User: The target is the large ribosomal subunit protein bL12 C-terminal domain-containing protein from Streptomyces.

Target sequence: MEGSDTVSESFLLVCDDPPHTVVLTDSGLRAIEIVKLLHRQTGLSSWHCKSLISELPTNILENVPEEVATAMVAELREVGASAHTEVNQ

Starting binder: SAKMILRMIIKNLVAYGKTNSPDEMDALTARYATLLKKLGISKRDVIKTAKEIEKETPGEKDYIIVAAMSLLDGLGFEDYAGYNALEEALN

In silico complex, binder last:
């Protein structure tokens, strides 16, 4: 996203609400899309991504802002996975 | 031949991926990628070979996909087209 002004996030201090966790409960039929998504979002290797999704349910993101968690769940659902967010308190 | 070496490499990654830690697999993949670079292995070679192996051992599909993806990353083929081609070949 070259949004308009892609300024460093350090200039737009976001007041964090409670951190969120993304839970993957079912990988669906397109596991490679989930591995690609996780690799892109987390930088983990394909082997680490495979290990992460090998025993479900699993936490695939922890302690992230709500916007990040919500976007990830939406992307996961678009490739046929079942996922949800949980609020960490 | 280079393509037979590639076939052996993918089969080894699949076999070891079932029991070895992701860190061990990353290290092994890096060593294999270095060899494959010297042999001039292309993105297309990786995808074609993965498809051939999947036809022979269809129950290994998930590990074949991960092995192929890891090699594409190690060879520097991180463009999205390579991943899409692999998905089409195996799905």
């Amino acid at each position: 996203m070259e949004g308009s002004d892609t300024v460093s996030e350090s200039f737009l201090l976001v007041c964090d609400d409670p951190p969120h966790t993304v839970v993957l409960t079912d990988s669906g039929l397109r596991a490679i899309e989930i591995v690609k998504l996780l690799h892109r979002q987390t930088g983990l290797s394909s082997w680490h991504c495979k290990s992460l999704i090998s025993e479900l349910p699993t936490n695939i993101l922890e302690n992230v802002p709500e916007e990040v968690a919500t976007a990830m769940v939406a992307e996961l659902r678009e490739v046929g996975a079942s996922a949800h967010t949980e609020v960490n308190q | 031949s280079a393509k037979m070496i590639l076939r052996m490499i993918i089969k080894n990654l699949v076999a070891y991926g079932k029991t070895n830690s992701p860190d061990e697999m990353d290290a092994l993949t890096a060593r294999y990628a270095t060899l494959l670079k010297k042999l001039g292995i292309s993105k297309r070679d990786v995808i074609k070979t993965a498809k051939e192996i999947e036809k022979e051992t269809p129950g290994e599909k998930d590990y074949i996909i991960v092995a192929a993806m890891s090699l594409l990353d190690g060879l520097g083929f991180e463009d999205y087209a390579g991943y899409n081609a692999l998905e089409e070949a195996l799905n």

Expert: All structures and binding outcomes here are a model's predictions, not measurements.

User: What do the binder edits D23I and D73T do in the first step?

Expert: Together they are predicted to diminish binding, so the starting binder remains the template, the design being edited. Its Asp23 and Asp73 hydrogen bond to target His48 and His39, respectively. Ile23 only grazes its histidine and Thr73 makes no lasting contact, so either lost bond could matter.

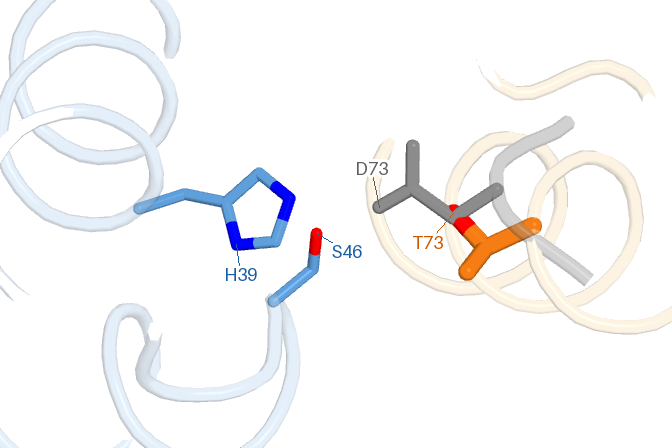
D73T near target His39 and Ser46, with the old side chain gray, the new one orange and target residues blue. These views use one predicted model apiece and draw its polar contacts as dashes; the description keeps to bonds found in a majority of the models.

User: What about A68G?

Expert: This edit is computed to be favorable and enters the template. Neither alanine nor glycine steadily touches the target. Nearby, binder Asp62 trades a salt bridge with target Lys50 for contact with Ile32, and binder Met69 moves from target Ile32 and Val35 to Ser46. Removing the methyl group may let helix 4 settle differently.

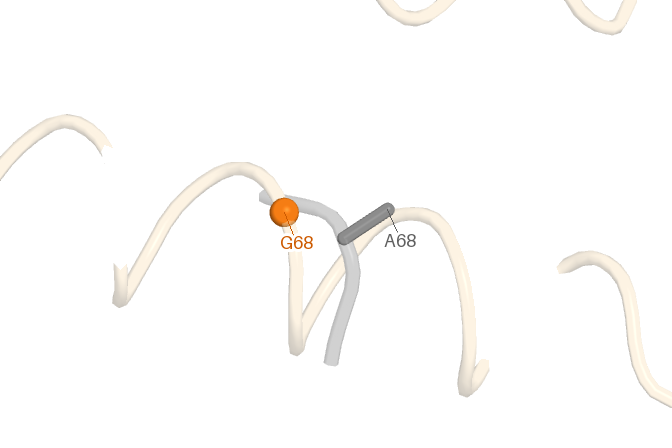
A68G, with no target residue close enough to draw.

User: How does D45E with V66A fare?

Expert: It is predicted to diminish binding sharply and is dropped. Binder position 45 stays off the interface. Val66, in helix 4, rests against target Ser46, Trp47 and Lys50, whereas alanine misses Ser46, probably leaving a gap.

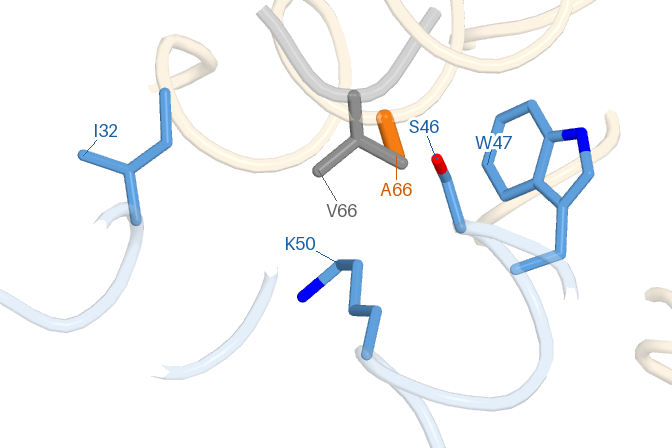
V66A among target Ile32, Ser46, Trp47 and Lys50.

User: And D23N, V66S and E87D together?

Expert: The step is computed to be unfavorable, so the template stands. Asn23 keeps the hydrogen bond to target His48, and Asp87 keeps glutamate's partners. Ser66 gains a backbone hydrogen bond to target Ser46 but retains only Trp47 of valine's packing partners. That thinner packing is a plausible cause, though it is not isolated.

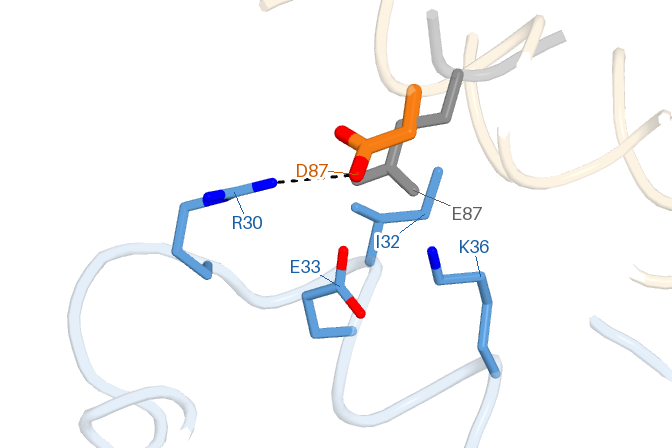
E87D beside target Arg30, Ile32, Glu33 and Lys36.

User: What happens with L13M, K48R and M69L?

Expert: They are predicted to diminish binding and are not kept. Met13 touches target Trp47 as leucine does, and binder position 48 has no steady contact. Leu69 leaves methionine's partners, target Lys36 and Ser46, for Ile32. Binder Asp73 and Tyr83 also lose their hydrogen bonds to target His39, which may explain the cost.

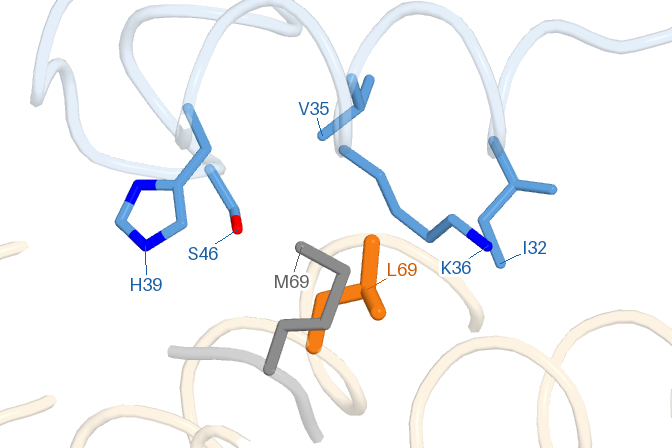
M69L with target Ile32, Lys36, His39 and Ser46.

User: What does S70I do?

Expert: It is computed to be strongly unfavorable, and serine stays. Ser70, in helix 4, lies against target Trp47 and hydrogen bonds to it. Isoleucine touches target Ser46 and Trp47 without that bond, while binder Pro22, Met69 and Asp73 lose contacts. The branched side chain may wedge the surfaces apart.

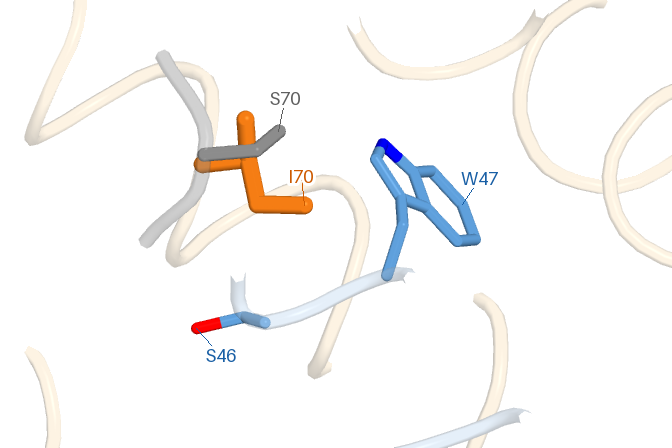
S70I next to target Ser46 and Trp47.

User: How about T29Y, D62E and Y83S?

Expert: This combination is predicted to diminish binding and is set aside. Tyr29 leans on target Trp47 without threonine's hydrogen bond. Ser83 touches target Lys36 in place of His39, which also loses its bond to binder Asp73. These losses seem to outweigh the new salt bridge from Glu62 to target Lys50.

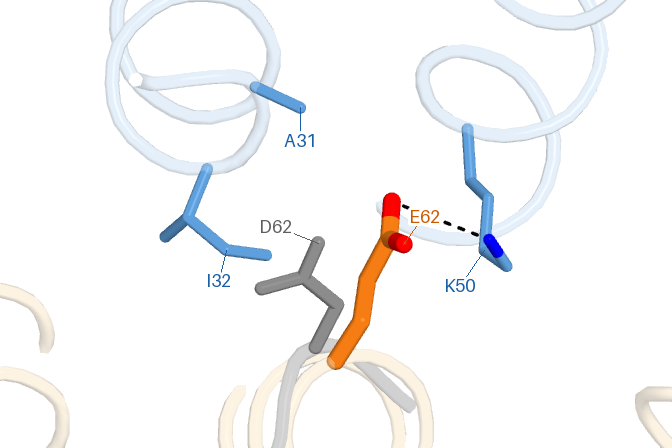
D62E near target Ala31, Ile32 and Lys50.

User: What comes of R7K with Y80E?

Expert: The pair is predicted to boost binding, and both edits join the template. Binder position 7 has no stable target contact either way. Tyr80, in helix 5, lies against target Lys36 and Arg40 and hydrogen bonds to the arginine, while Glu80 only brushes them. Contacts alone do not explain the gain. A negative charge may suit this basic patch, but neither edit is tested alone.

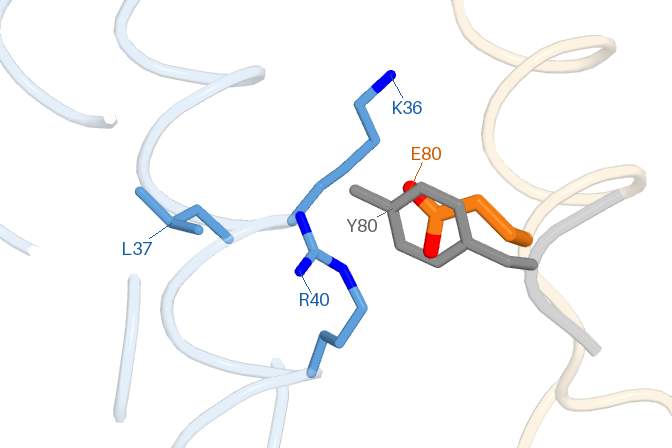
Y80E beside target Lys36, Leu37 and Arg40.

User: And M25L with S70L?

Expert: They are computed to be highly unfavorable and are discarded. In the template, Met25 and Ser70 both touch target Trp47. The edited binder cannot be placed reliably on the target, so its contacts are unknown. Crowding at position 70 would agree with S70I.

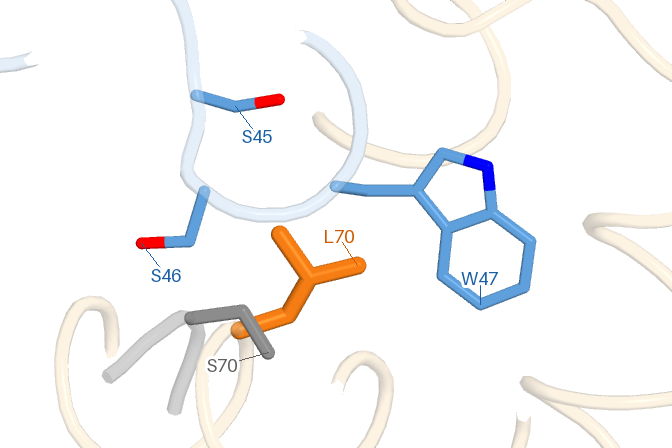
S70L with target Ser45, Ser46 and Trp47.

User: What if D62Y, S70L and Y83S are combined?

Expert: Binding is predicted to diminish greatly, leaving the template unchanged. Tyr62 spreads across target Ala31, Ile32 and Lys50, but Leu70 makes only glancing contact and Ser83 lets go of target His39. Binder Leu13 and Pro22 also come away from target Trp47, suggesting that the pocket around this ring opens.

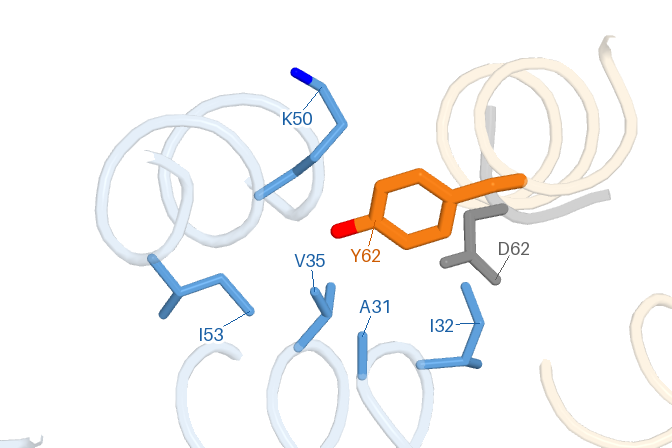
D62Y near target Ala31, Ile32 and Lys50.

User: What does E87H change?

Expert: Predicted binding is about level, so the template keeps Glu87. That glutamate forms a salt bridge with target Lys36 but sits near the like charge of target Glu33. Histidine hydrogen bonds to the former and rests on the latter, so lost attraction and relieved repulsion may cancel.

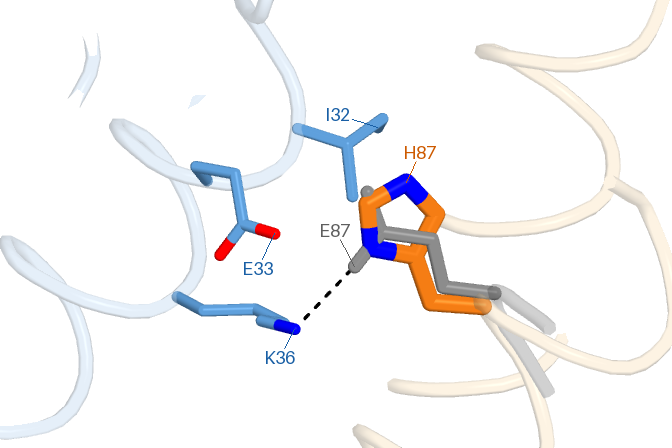
E87H alongside target Ile32, Glu33 and Lys36.

User: How does V66A do alone?

Expert: It is computed to be very unfavorable, and valine is retained. Alanine keeps target Trp47 but loses Ser46 and Lys50. This edit could by itself account for the earlier result with D45E, and valine's branched hydrocarbon appears to fill space that alanine and serine cannot.

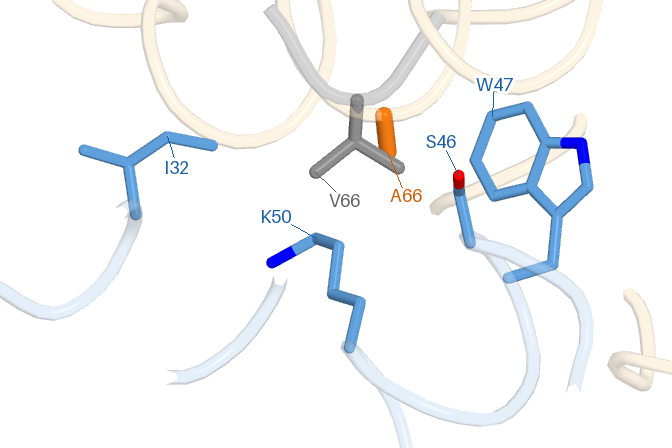
V66A facing target Ser46, Trp47 and Lys50.

User: And D62E by itself?

Expert: The edit is computed to be roughly neutral and is not adopted. Glutamate keeps aspartate's contact with target Ile32 and adds a salt bridge to target Lys50. Surface charges already interact well with water, which may be why pairing them brings no clear gain.

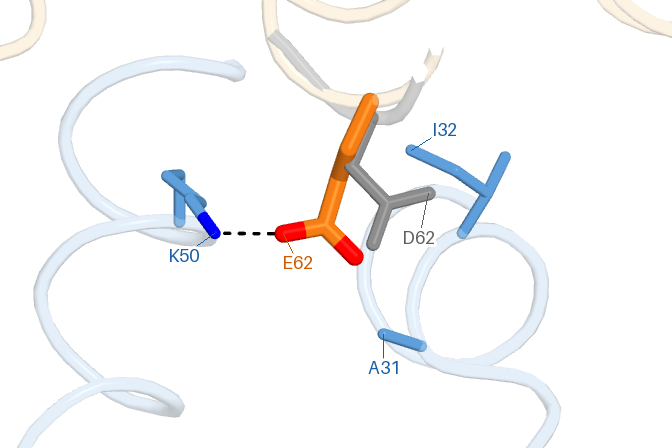
D62E with target Ala31, Ile32 and Lys50.

User: What is the effect of T19K?

Expert: Predicted binding is essentially unchanged, and threonine stays. Neither side chain at this helix 1 position has a steady partner on the target.

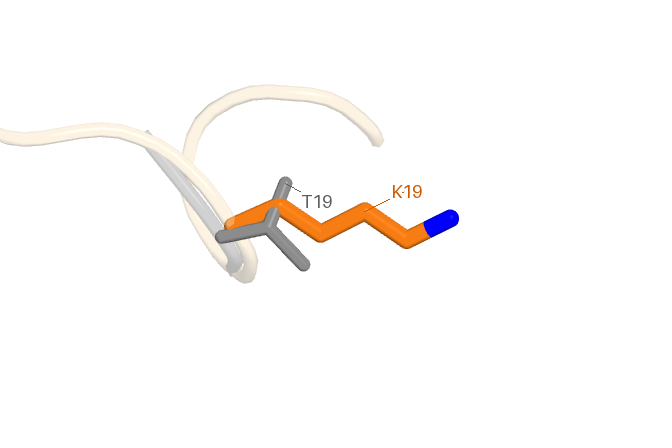
T19K, with no target residue near enough to show.

User: What about N84H?

Expert: It is predicted to diminish binding, so Asn84 remains. The asparagine, in helix 5, hydrogen bonds to target Lys36, whereas histidine finds no lasting contact, and binder Glu87 slips off target Ile32. The ring probably cannot position an acceptor as the amide does.

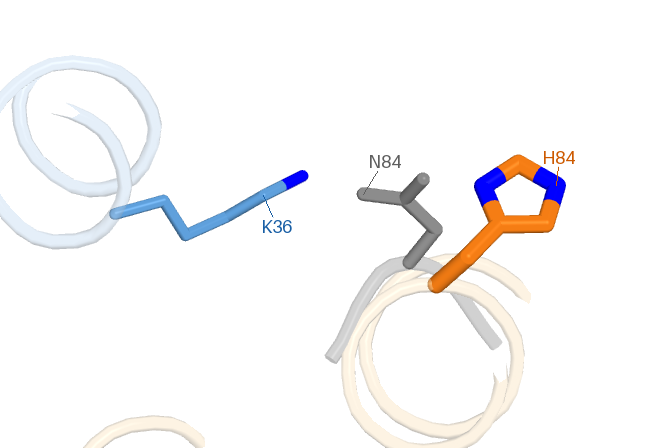
N84H near target Lys36.

User: How does M69L fare on its own?

Expert: This step is computed to be strongly unfavorable, and methionine stays. Met69 lies against target Val35, Lys36 and Ser46, while leucine only skims the surface. Binder Asp73 and Tyr83 again lose their bonds to target His39. Both side chains are hydrophobic, so methionine's length and flexibility seem to be what counts.

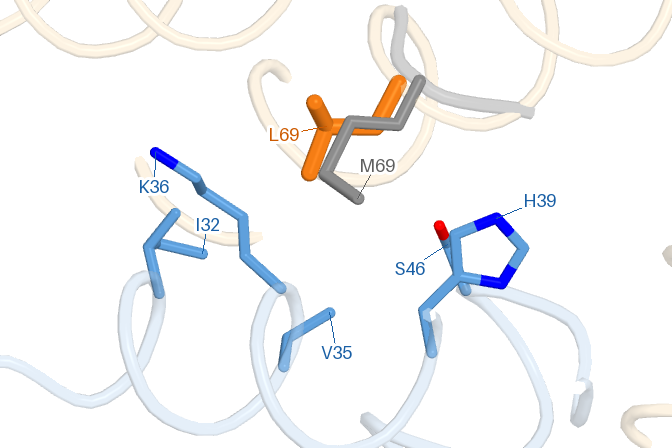
M69L among target Val35, Lys36, His39 and Ser46.

User: What follows from Y63F, S70A and E87D?

Expert: They are predicted to boost binding, and all three enter the template. Phe63 keeps tyrosine's contact with target Lys50. Ala70 still touches target Trp47, without serine's hydrogen bond. Asp87 leaves target Ile32 and forms salt bridges with Arg30 as well as Lys36. Elsewhere, binder Val66 gains a backbone hydrogen bond to target Ser46, and binder Met69 reaches target His39. The added charge pair may help, but E87D also appears in an unfavorable step, and no single edit can take the credit.

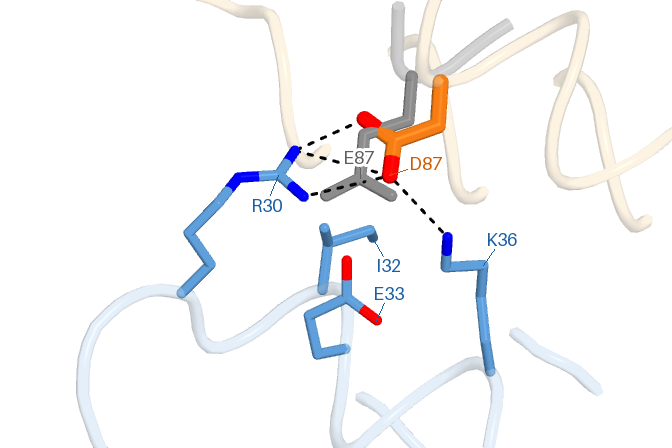
E87D with target Arg30, Ile32, Glu33 and Lys36.

User: And V66H, M69L and A70Q?

Expert: The set is predicted to diminish binding steeply and is rejected. His66 loses target Ser46, Leu69 touches only target Ile32, and binder Tyr83 parts from target His39. Gln70 adds hydrogen bonding to the target backbone at Ser46 and Trp47, and salt bridges appear elsewhere, but these apparently cannot replace the close fit.

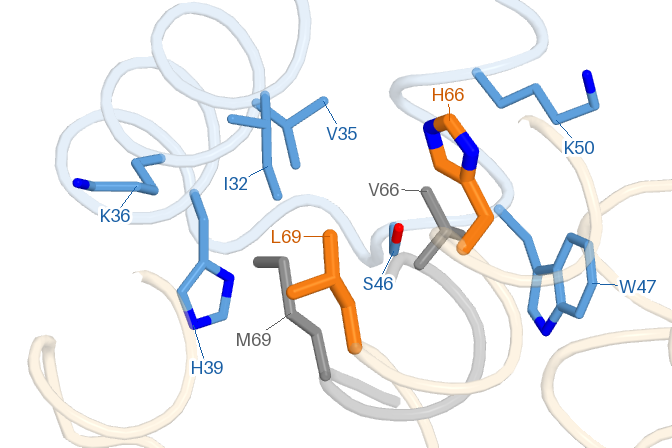
V66H and M69L near target Ile32, His39, Ser46, Trp47 and Lys50.

User: What do P22Y and A67F do?

Expert: They are computed to be highly unfavorable, so the template holds. Binder Pro22 nestles against target Trp47, His48 and Ser51, and binder Ala67 touches the same tryptophan. No dependable arrangement of the complex emerges after the edits. Either aromatic ring might crowd the tryptophan's pocket.

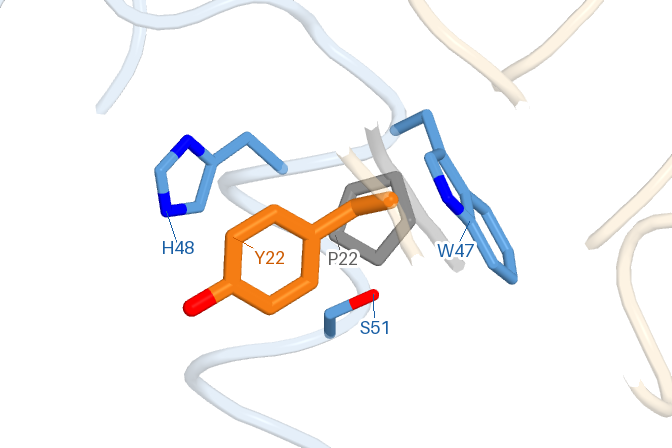
P22Y beside target Trp47, His48 and Ser51.

User: Which design comes out best overall?

Expert: The template carrying R7K, Y63F, A68G, S70A, Y80E and E87D. It is predicted to bind far better than the starting binder, with a confidently modelled interface.

Final binder: SAKMILKMIIKNLVAYGKTNSPDEMDALTARYATLLKKLGISKRDVIKTAKEIEKETPGEKDFIIVAGMALLDGLGFEDEAGYNALDEALN

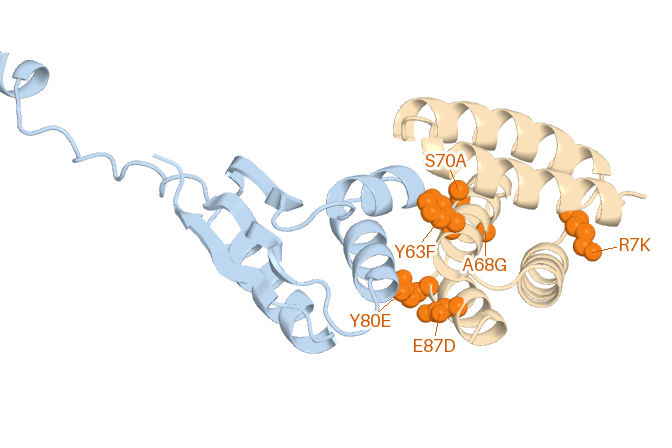
The whole final complex, with the target pale blue, the binder pale orange and side chains that differ from the start as orange spheres.

User: What does this target want from a binder?

Expert: The predictions favor a snug, mostly nonpolar pocket for target Trp47, lined by binder Leu13, Pro22, Met25, Val66, Ala67 and Ala70, with a hydrogen bond from Thr29. Single edits give the clearest support for valine at 66, methionine at 69 and a small residue at 70. Glycine is favored at 68, although it has no steady target contact.

Around that core, the favored design supplies polar partners. Binder Asp23 and Asp26 hydrogen bond to target His48, binder Asp73 and Tyr83 to target His39, and binder Asn84 to target Lys36. Acidic side chains meet the basic patch, with binder Glu80 ultimately paired with target Arg40, and binder Asp87 with target Arg30 and Lys36.

The predictions argue against shrinking Val66, placing leucine at 69, adding bulk at 70, enlarging 22 and 67 together, or giving up the bonds to the target's histidines. They favor preserving the close fit around target Ser46 and Trp47 over adding contacts at the rim.